# Mutational analysis of a minibinder against a BFN domain-containing protein

The target is a BFN domain-containing protein from Chloroflexota.

Target sequence: MFEVIIDSVRVSLTNQQRIVVLREVNAERYLPIWIGPYEAESITIALQEIEVSRPQTHDLIKNILNQLNAQILRIEILALKDDVFYGNIVIEINDQVIEIDSRPSDALAIAARTHSKILVAEEVMVTAGIIPEEDIHEKEQPSDEIGDDEDSEERLSVFEDFLGSLDIGGSEKDEDESEDDTPEDENPQP

Starting binder sequence: MYPFFDFDSEIVEEIAEMLEGKEIGEEIEFWLDINGVTLFVTAFLEEVDGEKEIWIEVRPYREQR

All structures and binding effects described here are computational predictions, not experimental measurements.

Trial 1. With M1A, P3K and L39F, predicted binding is about the same as for the parent sequence, meaning the best design so far. In a shifted pose, the binder's N-terminal loop loses a marginal contact with target Tyr38, while Lys3 rests against target Glu41, which proline only grazed. On strand 2, Phe39 only brushes target Gln48 and Ile50, whereas leucine packed against Ile50. These small changes may offset one another, and none is kept.

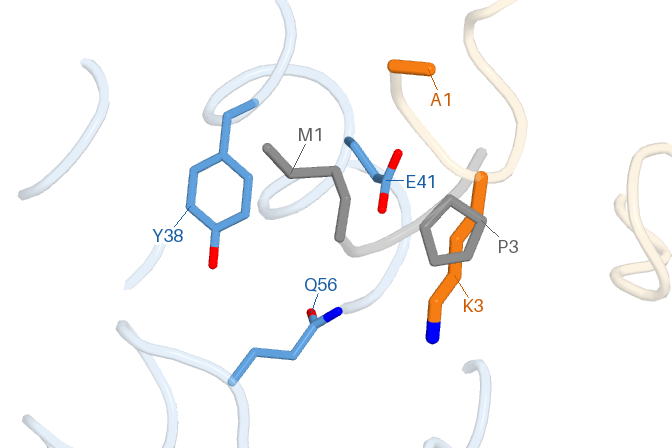
P3K and M1A with target Tyr38, Glu41 and Gln56; old side chains are gray, new ones orange and target residues blue. In every panel, a dashed line is a polar contact in that particular model; the discussion ignores those that don't recur across predictions.

Trial 2. E46Q, I56V and V58I together leave predicted binding essentially unchanged. Binder positions 56 and 58, on strand 3, retain their backbone hydrogen bonds to target Val11 and Val9 as the pose shifts. The smaller Val56 stops packing against target Val11 but still meets Leu13, and Ile58 covers target Thr44 and Gln48 as valine did. On strand 2, position 46 trades target Phe162 for Phe159. The strand pairing appears to tolerate these conservative hydrophobic swaps, and the parent sequence stays.

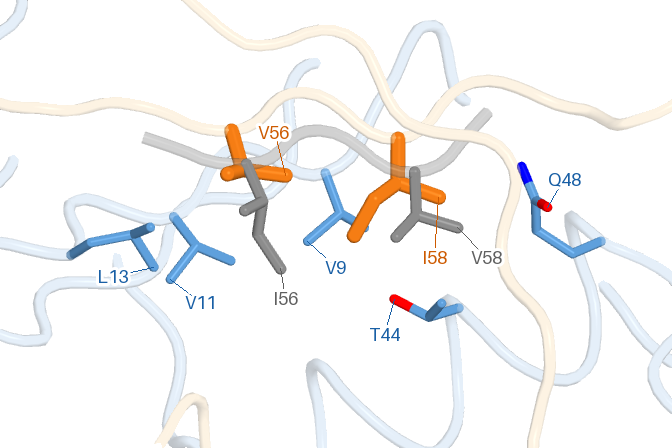
V58I and I56V with target Val9, Val11, Leu13, Thr44 and Gln48.

Trial 3. The pair G25W and E46Y is expected neither to help nor to hurt. In a shifted pose, binder loop residue Trp25 reaches target Leu156 and Phe159, where glycine had no stable contact. Tyr46 lies against target Leu163 instead of Phe162. Aromatic rings suit such hydrophobic partners, but the added contact brings no evident benefit, and both mutations are dropped.

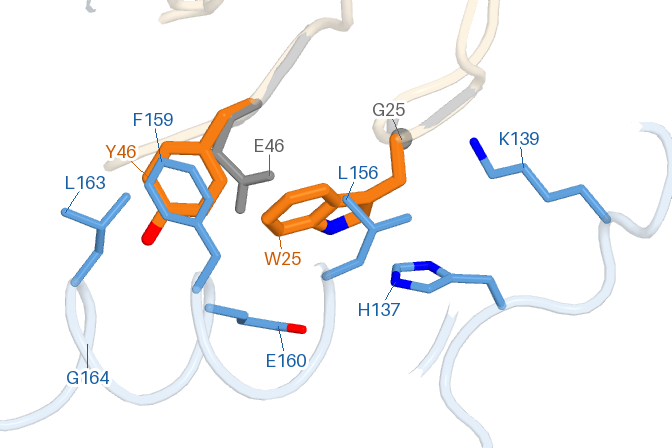
G25W and E46Y, with the old binder overlaid on the new pose, near target Leu156, Phe159, Glu160 and Leu163.

Trial 4. The variant carrying E23R and Q64I is predicted to bind more tightly. Both positions lie in binder loops, and neither touches the target consistently before or after. The pose shifts, bringing binder Phe44 against target Phe159 and binder Glu46 against the like-charged target Glu160. Making the acidic binder less negative could suit a target that is also acidic, but the contacts do not explain the gain or assign it to either mutation. This variant becomes the parent sequence.

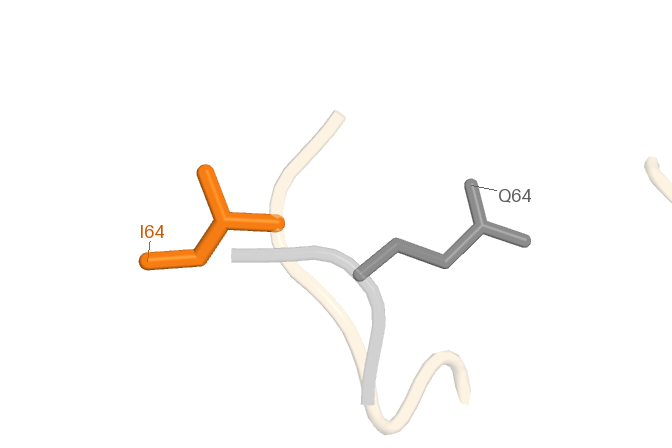
Q64I, with the old binder overlaid on the new pose and no target residue close enough to be drawn.

Trial 5. Predicted binding is much weaker with F40L, E46W and E53K. Binder Leu40 preserves the backbone hydrogen bond to target Gln48, Lys53 still meets target Thr14, and Trp46 lies on target Leu156 and Glu160, removing a like-charge pairing. However, the pose shifts and other contacts disappear: binder Ile15 leaves target Leu13, Ile54 loses its hydrogen bond to target Thr14, and Trp55 leaves target Phe159. Loosening around target Leu13 and Thr14 may account for the loss, though no single mutation can be blamed. The set is rejected.

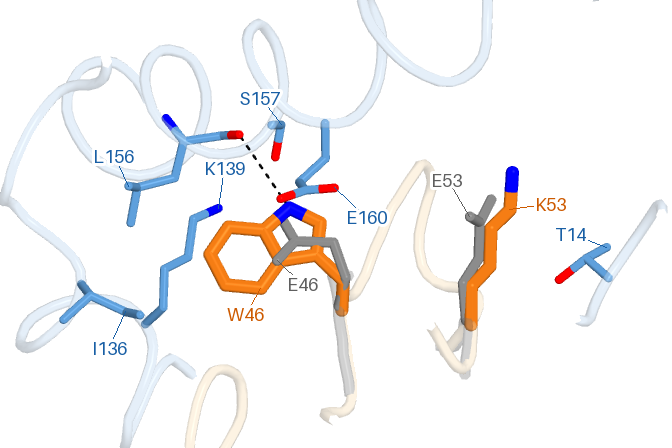
E46W and E53K, with the old binder overlaid on the new pose, near target Thr14, Leu156 and Glu160.

Trial 6. V58T and Y61T make no appreciable difference to predicted binding. Binder Thr58, similar in shape to valine, keeps the same contacts and adds a hydrogen bond to target Thr44. In the following loop, Thr61 retains the backbone bond to target Leu47 and the packing against Gln48 but no longer reaches Glu49. The new hydrogen bond may only repay the cost of taking a hydroxyl out of water. Neither mutation is carried forward.

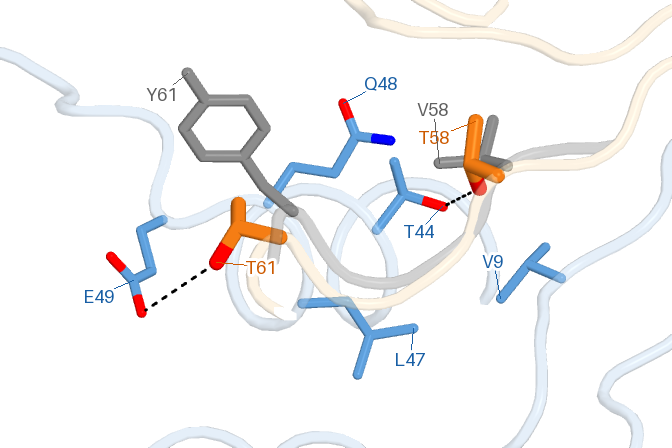
V58T and Y61T with target Val9, Thr44, Leu47, Gln48 and Glu49.

Trial 7. Combining L39K with R59M is expected to hurt substantially. Binder Lys39 still lies against target Ile50, placing a charged residue on a hydrophobic partner, which is a plausible cost. Met59 keeps the backbone hydrogen bond to target Gln48 and removes a like-charge approach to target Arg155. Elsewhere, binder Phe5 gains target Val9 and Glu53 bonds to target Ser12, but Pro3 and Phe4 lose their packing on the target helix bearing Tyr38, Glu41 and Ile45. The two mutations' effects cannot be separated, and both are discarded.

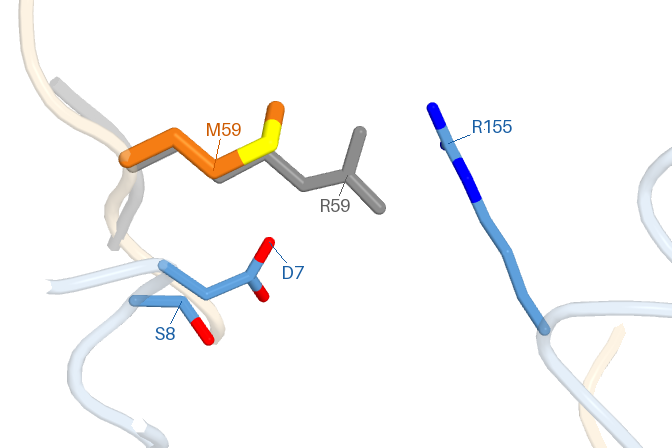
R59M with target Asp7, Ser8 and Arg155.

Trial 8. With F40Q, V58P and P60L, the binder is predicted to bind far more weakly, and no reliable complex is obtained. In the parent sequence, binder Phe40 bonds through its backbone to target Gln48, Val58 pairs with target Val9, and Pro60 makes only glancing contacts. Proline lacks an amide hydrogen and fits poorly within a paired strand, making V58P a likely cause, although the other mutations may contribute. The parent sequence is retained.

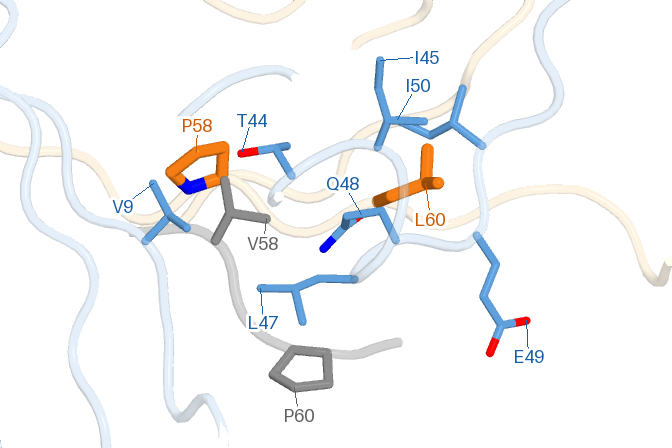
V58P and P60L, with the variant overlaid on the earlier pose, near target Val9, Thr44, Leu47 and Gln48.

Trial 9. Predicted binding holds level after F4Y and D6A, both in the binder's N-terminal loop. Phe4 had a backbone hydrogen bond to target Glu41 and packed against Glu41 and Ile45, whereas Tyr4 only skims these and target Val52 and Gln56. Position 6 has no lasting contact in either form. Binder Phe44 and Trp55 also leave target Phe159, and Glu46 moves away from target Glu160. The lost packing appears dispensable, and the mutations are not adopted.

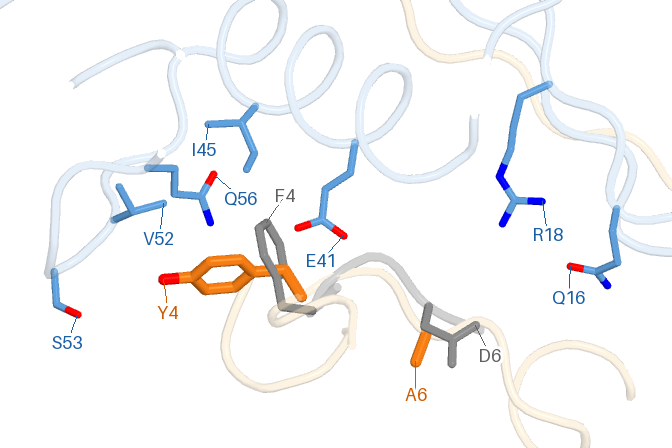
F4Y and D6A with target residues including Glu41, Ile45, Val52 and Gln56.

Trial 10. F44L, E53F and R59Y give much weaker predicted binding, with the binder no longer placed reliably. Previously, binder Phe44 packed against target Leu156 and Phe159, Glu53 lay on target Thr14, and Arg59 bonded through its backbone to target Gln48. Aromatic rings replacing the charged residues at both ends of strand 3 may disturb its pairing with the target, but there are no dependable new contacts to test this idea. All three are rejected.

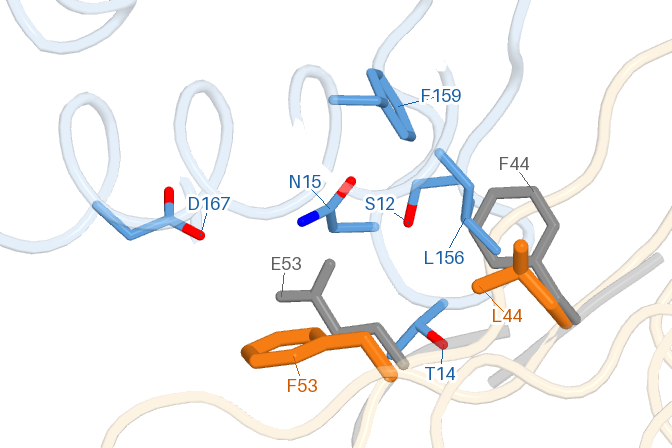
E53F and F44L, with the variant overlaid on the earlier pose, near target Ser12, Thr14, Leu156 and Phe159.

Trial 11. The set F5N, E53R and I56T is expected to hurt considerably. In a shifted pose, binder Asn5 still meets target Val11 and gains Ala40, but loses the packing phenylalanine made against Glu41 and Thr44. Thr56 keeps its strand pairing and adds a hydrogen bond to the backbone of target Val11, while Arg53 stays on target Thr14. Like valine in trial 2, Thr56 stops packing against Val11, so that loss alone seems insufficient. Making two hydrophobic interface residues polar is a likelier cause, though Glu53 was also replaced in the unfavorable trials 5 and 10. The parent sequence stands.

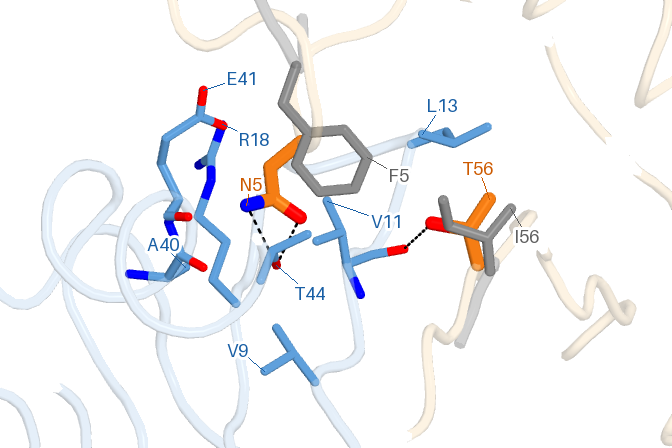
F5N and I56T, with the old binder overlaid on the new pose, near target Val11, Leu13, Ala40, Glu41 and Thr44.

Trial 12. With F7Y, E20R and V58M, predicted binding is stronger. Binder loop residue Tyr7 covers target Val11 and Leu13 as phenylalanine did, and Arg20, like the glutamate it replaces, has no stable contact. Met58 preserves the backbone bond to target Val9 and the packing against Thr44 and Gln48, while binder Phe5 gains target Ile45. The longer, flexible methionine may fit this site better, and the reduced negative charge may contribute, but neither effect is isolated. All three mutations join the parent sequence.

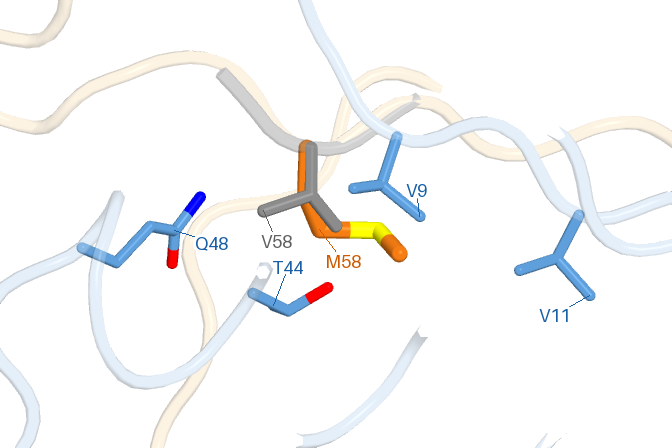
V58M, with the old binder overlaid on the new pose, near target Val9, Val11, Thr44 and Gln48.

Trial 13. E17R, I24P and E63R leave predicted binding about where it was. Binder positions 17, in the helix, and 24, in a loop, stay clear of the target. Near the C-terminus, Arg63 forms hydrogen bonds with target Gln48 and Glu49 that glutamate did not, while binder Tyr61 loses Glu49 as the pose shifts. Such bonds probably compete with water, and making the binder less negative evidently does not always help. The mutations are not kept.

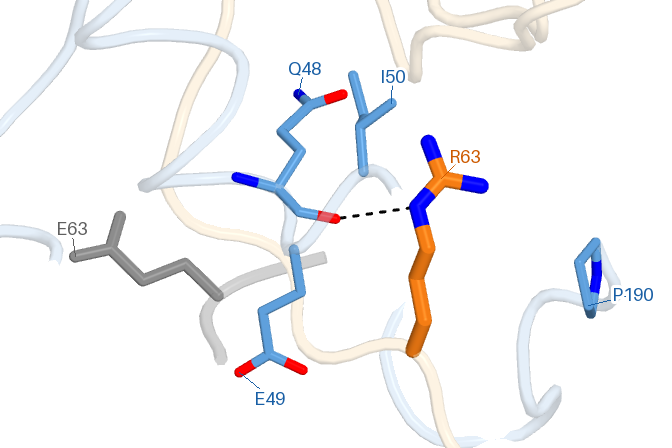
E63R, with the old binder overlaid on the new pose, near target Gln48, Glu49 and Ile50.

Trial 14. A variant with E13R, E27K and L45W is predicted to bind about as tightly as the parent sequence. Binder positions 13, in the helix, and 45, on strand 2, have no persistent target contact before or after. Loop residue Lys27 now approaches the like-charged target Arg10, and binder Ile15 loses target Leu13 in the shifted pose. Neither apparent drawback has a clear net effect, and the variant is set aside.

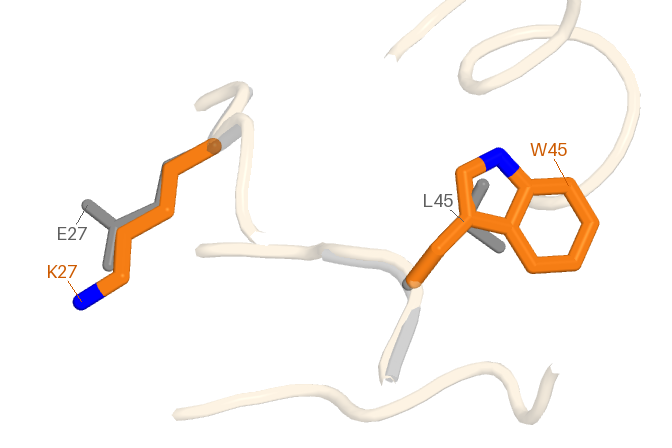
E27K and L45W, with the old binder overlaid on the new pose and no target residue close enough to be drawn.

Trial 15. F4R, E13R and E46Q are together expected to be neutral for binding. Although the pose shifts, binder Arg4 keeps the backbone bond and packing with target Glu41 and adds contact with target Val52. Arg13 remains off the interface, and Gln46 gives up a faint contact with target Leu163. As in trial 9, position 4 appears not to require phenylalanine. The parent sequence is unchanged.

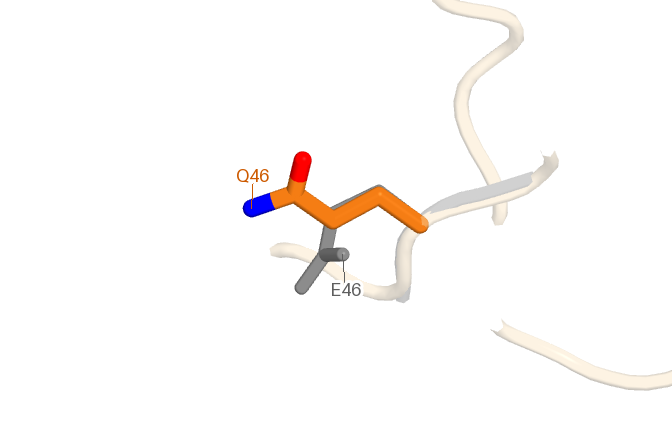
E46Q, with the old binder overlaid on the new pose and no target residue close enough to be drawn.

Trial 16. Predicted binding shows no real change with M1K, E26D and E47D. Binder loop positions 1 and 26 make no regular target contact in either form, and Asp47 on strand 2 only grazes target Asp161 after a shift in pose. Two of the mutations conserve charge and all are peripheral, which is consistent with the outcome. None is retained.

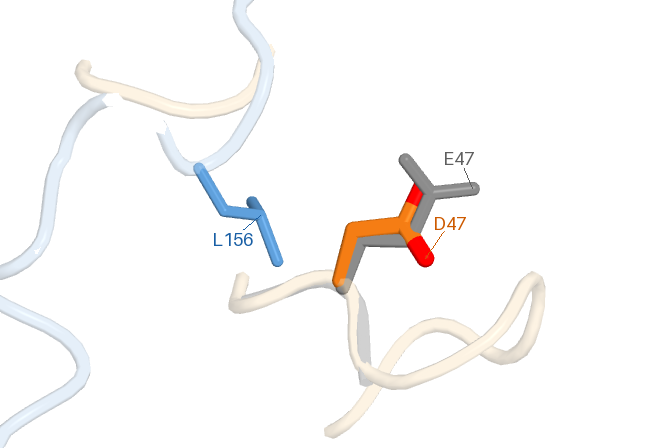
E47D, with the old binder overlaid on the new pose, near target Leu156.

Trial 17. I24P, F44W and E46Q yield similar predicted binding to the parent sequence. Binder Pro24 and Trp44 pick up light contacts with target Leu156 and Arg10, respectively. Gln46 packs against target Phe159 and Leu163, where glutamate only brushed Leu163. As in trial 3, extra contact with this target segment brings no evident gain, and the mutations are left out.

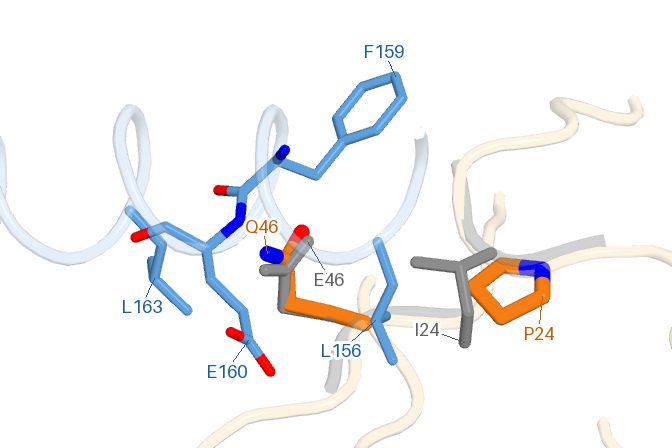
E46Q and I24P, with the old binder overlaid on the new pose, near target Leu156, Phe159, Glu160 and Leu163.

The best design overall comes from trial 12 and carries F7Y, E20R, E23R, V58M and Q64I. It has a confidently modelled interface and is predicted to bind more tightly than the starting design.

Final binder sequence: MYPFFDYDSEIVEEIAEMLRGKRIGEEIEFWLDINGVTLFVTAFLEEVDGEKEIWIEMRPYREIR

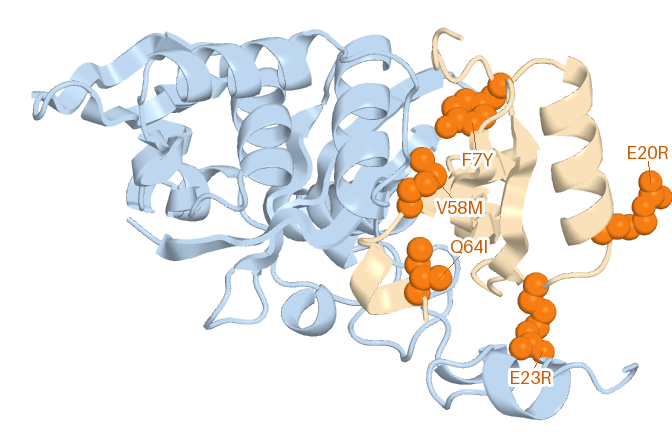
The final complex, with the target pale blue, the binder pale orange and side chains that differ from the start as orange spheres.

The predictions favor a binder that pairs a strand with the target, with Ile54, Ile56 and Met58 forming backbone hydrogen bonds to target Leu13, Val11 and Val9. Along that strand, binder Trp55 covers target Arg10 through Ser12 and Ile19, while Glu57 forms a salt bridge with target Arg10 and a hydrogen bond with Ser8. Neither was varied. The backbones of binder Phe40, Arg59 and Tyr61 also bond to target Leu47 or Gln48.

The side chains favored around this strand are largely hydrophobic. Binder Phe5 lies on the target helix at Glu41, Thr44 and Ile45, an aromatic residue at position 7 joins Val12 and Ile15 around target Leu13, and position 56 accepts isoleucine or valine. Position 58 tolerates valine, isoleucine and threonine, with methionine present in the best design.

The predictions argue against proline at binder position 58, polar residues at 5 and 56, lysine at 39, and replacing Phe40, Glu53 or Arg59, although each was tested only alongside other mutations. Both predicted gains include a glutamate-to-arginine change away from the interface, but further such changes show no benefit. Neither does extra packing against target residues 156 to 163.